# Substitutions in an antibody Fv modelled against TusB

A phenylalanine at the very end of the target chain was the landmark of this site, touched by both chains of the starting antibody Fv. The target was TusB, a sulfurtransferase complex subunit from Oceanospirillaceae.

Target sequence: MSKTLHTLNTSPSDSSTLAQCLATLSDDDVLLLIEDGVYLTLPAHRDKLPDTVKLHALAVDLEARGIQETGKIIAITDPEFVNLTLSCDRVVSWF

Starting Fv: VH: QVQLVQSGAEVKKPGASVKVSCKAFGYIFTYYFIHWVRQAPGQGLEWVGWINPSSGITNYAQKFQGRVTMTRDTSISTAYMELSRLRSDDTAVYYCARQDLRRNAFDIWGQGTMVTVSS VL: DIQMTQSPSSVSASVGDRVTIACRASESILRTLNWYQQRPGKAPQLLIYAVNQLQSGVPSRFSGSGSGTDFTLTINSLQPEDFATYYCQQLFIKSSTFGGGTKLEIK

Modelled complex:
């Protein structure tokens, strides 16, 4: 099965884009939150994601927004983003 | 500020090799894939492959397997594409382009390098 | 391998016209469709990414639409600087394919 890296950059208030992304996500896929999408890591928005989805978030975007990492968030650097991309067959960007 | 600058035009005979350089300015070279795309005179764009400058890992279009080698030198932020056993139908402008992973598109292109293969 | 079929191959139009260019993928490419503009003698430039997102600095008269296999670039109120060749692109990690191009001539 092909493995897709999904990047999501829209704020939690855009429920339509998030819903489309989650509906497209398959078991082997990876979800990476970037830009305003990193607000989904905040406790107030946790109910918008399935409990089984591990949160990857781009570290530079967390830092720029003053968001502190908490235990279940996998913060990744820009070089790690490149490596994560290589582990997948394609990237789908959600705006 | 952000740009890719390529080496100058080349004229080659069939059977020779050519090596084109692509120097990156204004961004962190190892954070982006570099793709190579060629365009024969009067023709469309043809994808050749990519290199990850951080690791040196490459991926080539099937058509070019065995004839193309992509390398880089991170100390001078430069990518290279070498094409061997040149034929007249390799005559083209060769572009390098940066892939923006956030947008999944080629957001910065080099100016192109004309490679002419003639007897 | 994914084939990208672009039509028409060329079109002539007047300043102020609306022009539509089509791009079809041989299989679903989801949202991985980009458009590039190439002016004569110049390198291609990114115009639209992810089907319908305008690159910074691109005028709002350009728009993109479509999903899955069928995609469209639209230019509203054509300007003299818009004469160029336009390419669609599918971009996966393991491969990329460009459409054959559409040459737009302004009369």
């Amino acid at each position: 099965m092909s493995k897709t890296l999904h990047t999501l950059n829209t704020s939690p208030s855009d429920s339509s884009t998030l819903a489309q992304c989650l509906a497209t996500l398959s078991d082997d896929d990876v979800l990476l939150l970037i830009e305003d999408g990193v607000y989904l890591t905040l406790p107030a928005h946790r109910d918008k994601l399935p409990d089984t989805v591990k949160l990857h978030a781009l570290a530079v975007d967390l830092e720029a927004r003053g968001i502190q990492e908490t235990g279940k968030i996998i913060a990744i650097t820009d070089p790690e983003f490149v490596n994560l991309t290589l582990s997948c067959d394609r990237v789908v960007s959600w705006f | 500020q952000v740009q890719l600058v390529q080496s100058g035009a080349e004229v080659k005979k069939p059977g020779a090799s050519v090596k084109v350089s692509c120097k990156a300015f204004g961004y962190i070279f190892t954070y982006y894939f570099i793709h190579w795309v060629r365009q024969a005179p009067g023709q469309g764009l043809e994808w050749v492959g990519w290199i990850n400058p951080s690791s040196g890992i490459t991926n080539y279009a099937q058509k070019f397997q065995g004839r193309v080698t992509m390398t880089r030198d991170t100390s001078i932020s430069t990518a290279y594409m070498e094409l061997s056993r040149l034929r007249s139908d390799d005559t083209a402008v060769y572009y390098c382009a940066r892939q923006d992973l956030r947008r999944n598109a080629f957001d910065i292109w080099g100016q192109g390098t004309m490679v002419t293969v003639s007897s | 391998d994914i084939q990208m079929t672009q039509s028409p191959s060329s079109v002539s139009a007047s300043v102020g016209d609306r022009v539509t260019i089509a791009c079809r993928a041989s299989e679903s490419i989801l949202r991985t469709l980009n458009w590039y503009q190439q002016r004569p003698g110049k390198a291609p430039q990114l115009l639209i990414y992810a089907v319908n997102q305008l690159q910074s600095g691109v005028p709002s008269r350009f728009s993109g639409s479509g999903s899955g296999t069928d995609f469209t670039l639209t230019i509203n109120s054509l300007q003299p600087e818009d004469f160029a060749t336009y390419y669609c692109q599918q971009l996966f990690i393991k491969s990329s394919t460009f459409g054959g191009g559409t040459k737009l001539e302004i009369k």

Every structure here was computed, and every effect on binding was a judgement drawn from the predicted interface, with nothing measured. Binder residues are labelled heavy or light and numbered sequentially along each chain, without an antibody numbering scheme. Each candidate was built from, and compared with, the incumbent, meaning the best design up to that point.

## Candidate 1

Heavy R103P replaced a CDR-H3 arginine that formed a salt bridge with target E35 and lay against target F95. In this binder, the substitution was predicted to impair binding, and it was dropped.

The proline only grazed target S93 and F95. Neighbouring heavy R102 traded its bridge to target E35 for one to D78 and picked up target L58 and F81, while heavy F33 lost target T85. Removing a charge and constraining the backbone may have unsettled the loop.

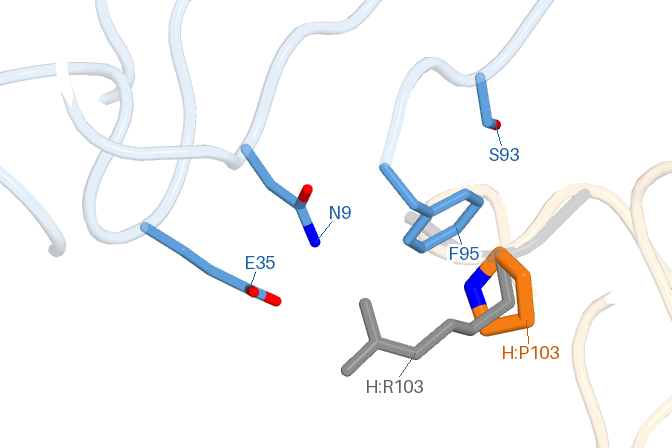
Heavy R103P near target N9, E35, S93 and F95, with the old side chain gray, the new one orange and target residues blue. The close-ups each come from a single predicted structure, whose polar contacts are dashed; only those that persist from model to model count as bonds in the text.

## Candidate 2

Heavy T30L and Y31R were made together in CDR-H1. The threonine had brushed target V82, and the tyrosine had rested on target D78 and P79. The pair left the binder about as potent as the incumbent in the prediction and was not kept.

Heavy L30 found no stable partner, and heavy R31 formed a salt bridge with target D78. Heavy F33 and L101 both lost target T85. The new charge pair may have offset the lost packing.

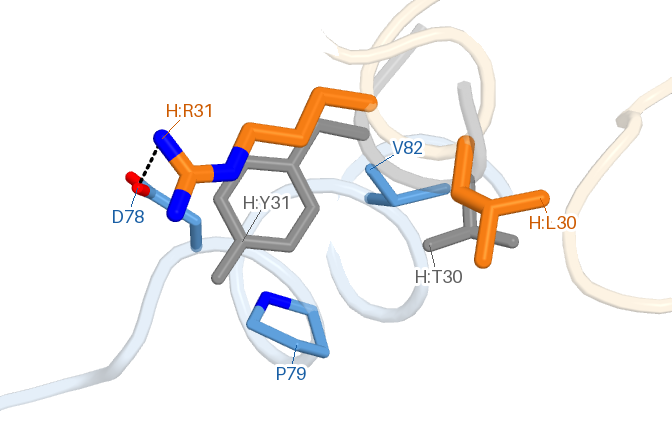
Heavy T30L and Y31R with target D78, P79 and V82.

## Candidate 3

Heavy R102F and R103K changed both adjacent CDR-H3 arginines. The first had lain against target I34 and bridged to target E35 and D61, while the second had engaged target E35 and F95. Predicted affinity was sharply lowered, and the incumbent stayed.

The binder could not be placed reliably, so no new contacts could be read. Phenylalanine cannot pair with two carboxylates, which made it a plausible cause, but this candidate did not separate the substitutions.

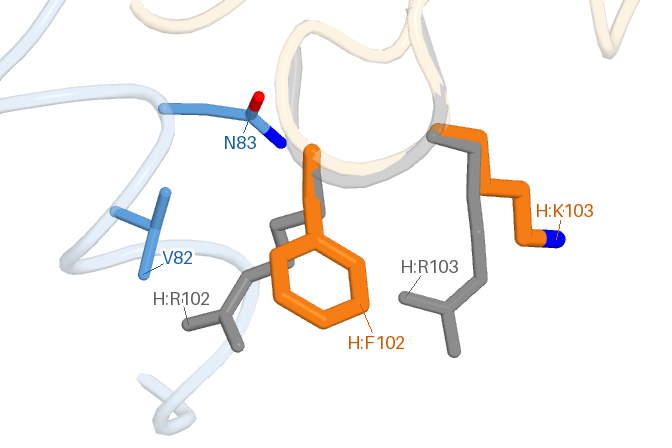
Heavy R102F and R103K with target V82 and N83, the old binder overlaid on the new pose.

## Candidate 4

Heavy R102Y changed only the arginine that touched target I34 and paired with target E35 and D61. What it produced in the model was much weaker binding, and it was discarded.

The tyrosine contacted target I34, E35, L58 and F81, hydrogen-bonded to target D61 and made a backbone hydrogen bond with target S93. Heavy L101 lost target T85. The added packing apparently could not replace a positive charge between two acidic side chains.

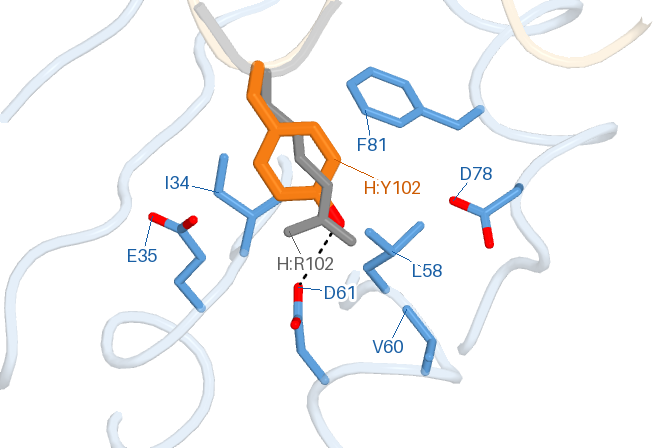
Heavy R102Y among target I34, E35, L58, D61 and F81.

## Candidate 5

Light F92I replaced a CDR-L3 phenylalanine that leaned on target R90. Once introduced, it was predicted to improve binding, and this design became the incumbent.

The isoleucine leaned on the same target arginine, and the only other change was that heavy L101 lost target T85. The contacts did not explain the gain.

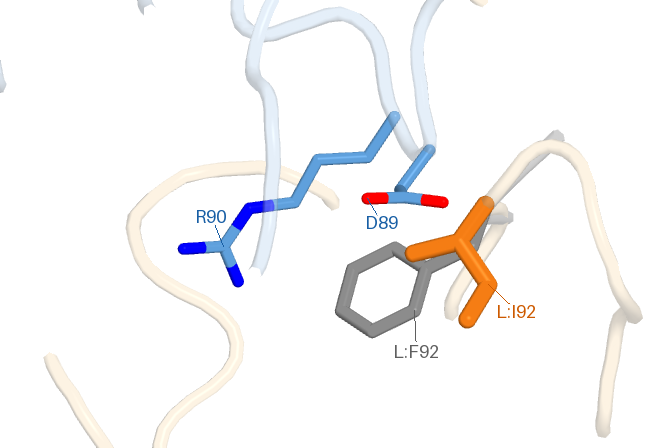
Light F92I beside target D89 and R90.

## Candidate 6

Heavy R102N replaced an arginine that, in the new incumbent, held target I34, E35 and D61 and also made a backbone hydrogen bond with target S93. The substitution was expected to render the binder far less potent and was not retained.

No trustworthy pose emerged. Asparagine is polar but short and neutral, so it probably lacked both the reach and the charge to span the two target carboxylates.

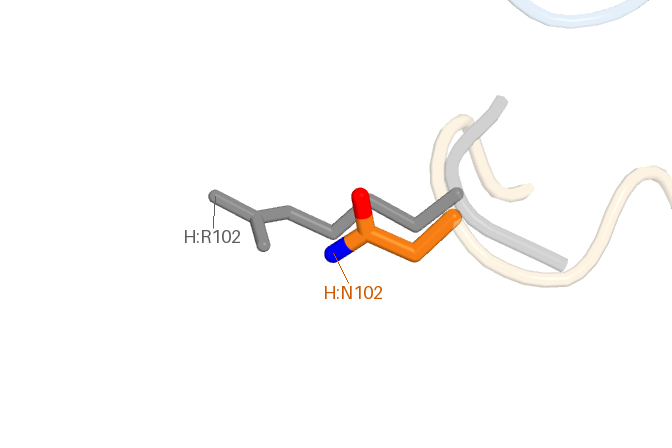
Heavy R102N, with the old binder overlaid on the new pose and no target residue near enough to draw.

## Candidate 7

Light I93R altered a CDR-L3 isoleucine that touched target T85, D89 and R90 and shared a backbone hydrogen bond with D89. Relative to the incumbent, computed affinity was raised, and the substitution was carried forward alongside light F92I.

The arginine itself only skimmed target D89 and R90, but its neighbours gained contacts. Light I92 formed a backbone-to-backbone hydrogen bond with target V91, and light K94 settled against target L86 and hydrogen-bonded to its backbone. Light L30 lost target R90. The benefit seemed to come from reseating the loop, since the arginine made no salt bridge.

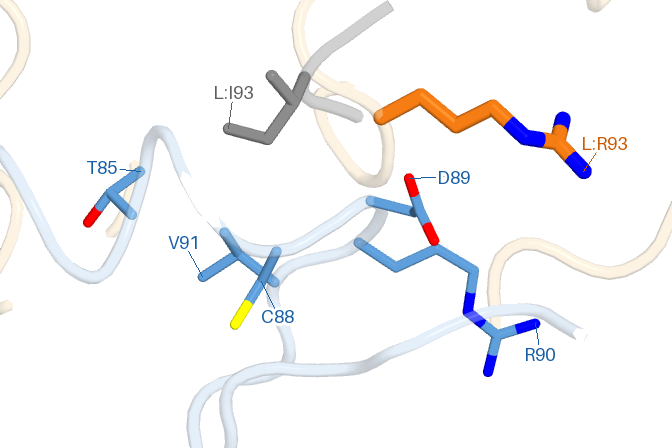
Light I93R with target T85, C88, D89, R90 and V91.

## Candidate 8

Light R93L exchanged that arginine, in marginal contact with target D89 and R90, for leucine. The modelled result was essentially unaltered binding, so the arginine remained.

Leucine made the same glancing contacts, suggesting that charge mattered little here. Both residues lack isoleucine's branch at the beta carbon, which restricts backbone geometry. Relief of that restriction may have been what helped in candidate 7.

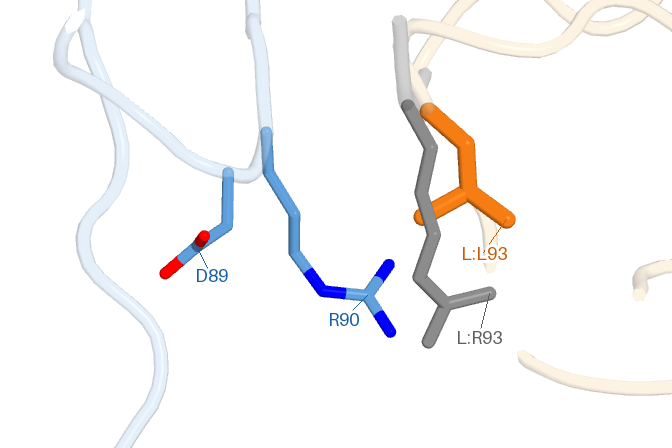
Light R93L beside target D89 and R90.

## Candidate 9

Heavy R102S put a small hydroxyl side chain in place of the arginine that met target I34 and bridged E35 and D61. In this binder it was predicted to impair binding severely, and the incumbent stood.

The model settled on no dependable placement. Serine presumably left the acidic pair without a counter-charge and supplied little packing in return.

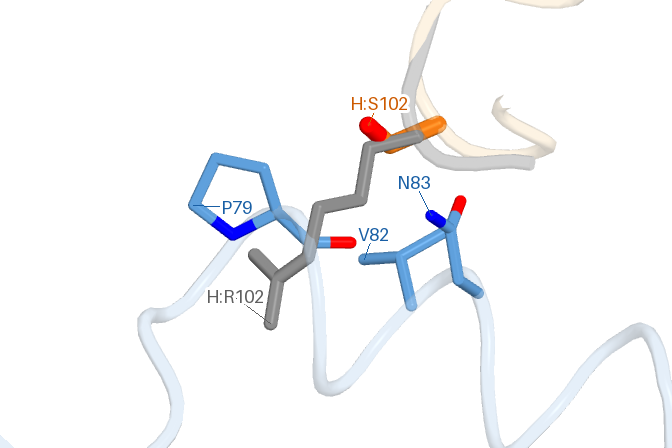
Heavy R102S with target P79, V82 and N83, the old binder overlaid on the new pose.

## Candidate 10

Light L30Y enlarged a CDR-L1 leucine that made only faint contact with target R90 and V92. The prediction was a less potent binder than the incumbent, and the leucine was kept.

The tyrosine reached target T24 and V92, but light T32 lost its contact with V92, and light R93 came close to the like charge of target R90. The larger ring may have displaced nearby loops at a cost greater than its own contribution.

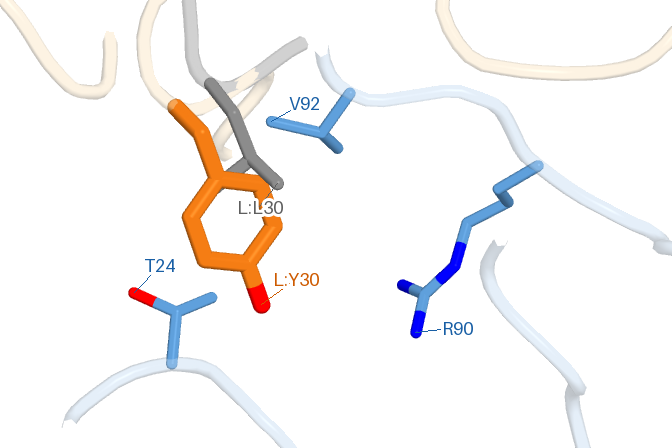
Light L30Y with target T24, R90 and V92.

## Candidate 11

Heavy R103F put an aromatic ring where arginine had paired with target E35 and rested on target F95. Predicted affinity was lowered, and the substitution was set aside.

The ring kept the contact with target F95 but could make no salt bridge. Heavy N52 gained target L86, while light K94 shifted its packing from target L86 to D89. Together with the proline result, this suggested that a flexible, positive side chain suited the neighbourhood of target E35.

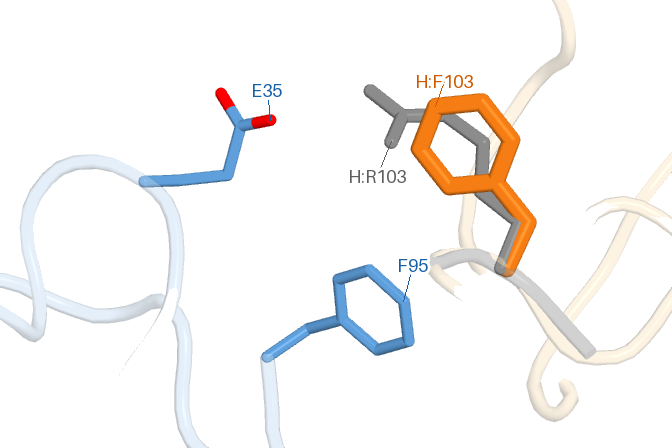
Heavy R103F with target E35 and F95.

## Candidate 12

Heavy R102Y was tried again, now alongside light I92 and R93. The arginine still touched target I34 and bridged E35 and D61. What the substitution produced was much weaker predicted binding, and it was rejected.

Unlike candidate 4, this design had no reliable pose. The changes in CDR-L3 evidently had not relieved the dependence on heavy R102.

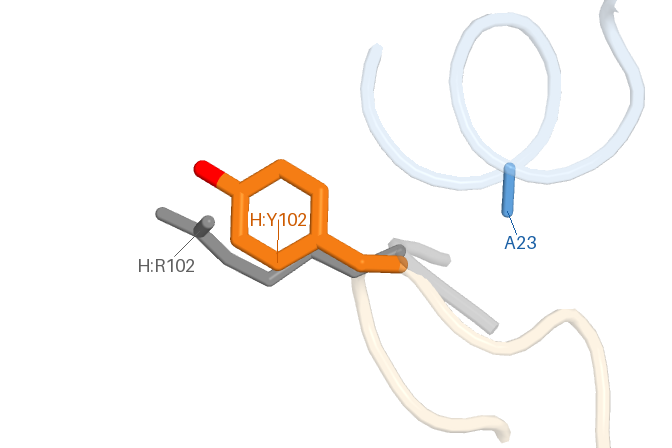
Heavy R102Y with target A23, the old binder overlaid on the new pose.

## Candidate 13

Light Y49L and I92L were combined. The framework tyrosine had lain against target F95, while the isoleucine had touched target R90 and bonded backbone to backbone with target V91. Together they had no appreciable effect on computed binding, and neither was adopted.

Both leucines preserved those contacts. Light R31 gained target V92 and a hydrogen bond to the backbone of target S93, but light R93 approached the positive target R90, and heavy R103 lost its bridge to target E35. Gains and losses may have cancelled, or that bridge may have contributed little.

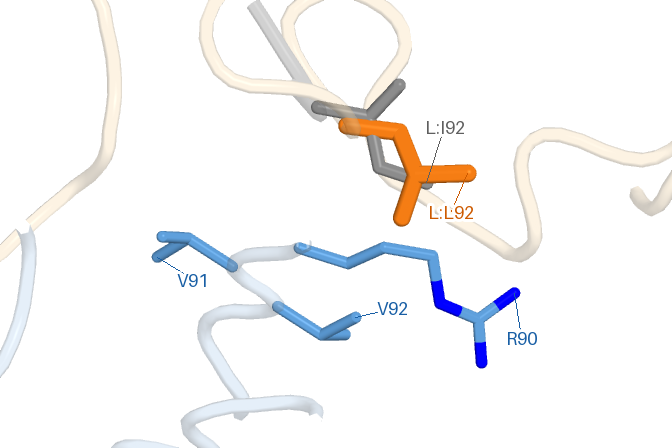
Light I92L with target R90, V91 and V92.

## Candidate 14

Heavy F106L was paired with light I92F, which restored the starting residue. Heavy F106, in CDR-H3, had no consistent target contact, while light I92 touched target R90 and bonded to the backbone of target V91. The pair was predicted to render the binder more potent, and it became the incumbent.

Light F92 kept both interactions and added target V92, whereas heavy L106 still had no regular partner on the target. Heavy I57 gained target L86, and light T32 exchanged its contact with target V92 for a hydrogen bond to the backbone of V91. Light K94 lost its packing against target L86 and its bond to the backbone of target C88.

The ring may have fitted the reseated CDR-L3 better than the original loop, or the leucine may have adjusted CDR-H3 from within. Neither substitution could be credited alone.

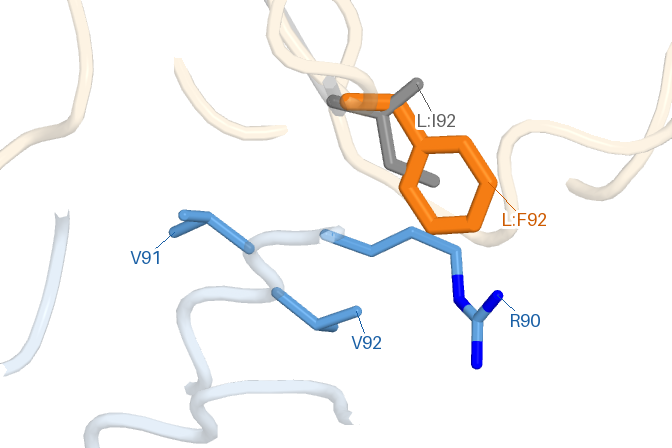
Light I92F with target R90, V91 and V92.

## Candidate 15

Heavy I28T changed a CDR-H1 isoleucine that had no persistent contact with the target. Predicted affinity was neither clearly raised nor lowered, and the incumbent was retained.

The threonine did not engage the target either, so the position probably lay outside the working interface.

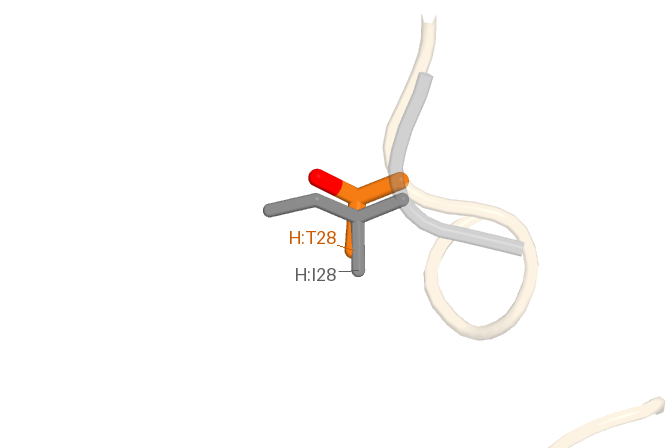
Heavy I28T, with no target residue near enough to draw.

## The resulting design

Candidate 14 was the best overall, with predicted binding far better than at the start and a confidently modelled interface. It differed from the starting Fv only by heavy F106L and light I93R, since light position 92 had returned to phenylalanine.

Final Fv: VH: QVQLVQSGAEVKKPGASVKVSCKAFGYIFTYYFIHWVRQAPGQGLEWVGWINPSSGITNYAQKFQGRVTMTRDTSISTAYMELSRLRSDDTAVYYCARQDLRRNALDIWGQGTMVTVSS VL: DIQMTQSPSSVSASVGDRVTIACRASESILRTLNWYQQRPGKAPQLLIYAVNQLQSGVPSRFSGSGSGTDFTLTINSLQPEDFATYYCQQLFRKSSTFGGGTKLEIK

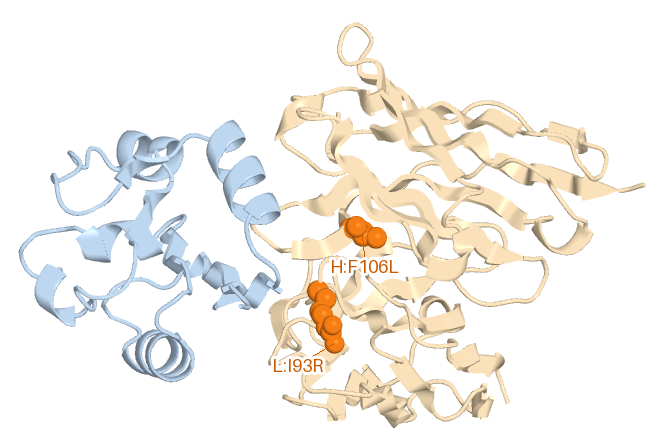
The whole final complex, with the target pale blue, the binder pale orange and the side chains that differ from the start as orange spheres.

## What the predictions favored

Above all, the predictions favored arginine at heavy 102, long and positive enough to lie along target I34 and bridge E35 and D61. Arginine was also preferred at heavy 103, although its salt bridge was absent from the final interface, so any benefit may have come from general charge or loop shape.

Hydrophobic contacts flanked this anchor. Heavy Y31, F33, W50, N52, I57 and L101 covered the helical target surface from D78 to L86. Light Y49, A50 and Q53 gathered around the terminal target F95, while light L30 and R31 met target V92 and W94 between them. Most of these positions were never varied, so their preferences remained inferred from the structure.

Along the target strand from R90 to V92, the better designs made hydrogen bonds to the backbone of V91, from light 92 and finally also from light T32. Light 92 accepted several hydrophobic side chains, with the preference possibly depending on context, and light 93 did better as arginine or leucine than as isoleucine.

The predictions argued against neutral residues at heavy 102, whether small or aromatic, against proline or phenylalanine at heavy 103, and against tyrosine at light 30. They favored preserved charge pairing and backbone hydrogen bonds over extra side-chain contact alone.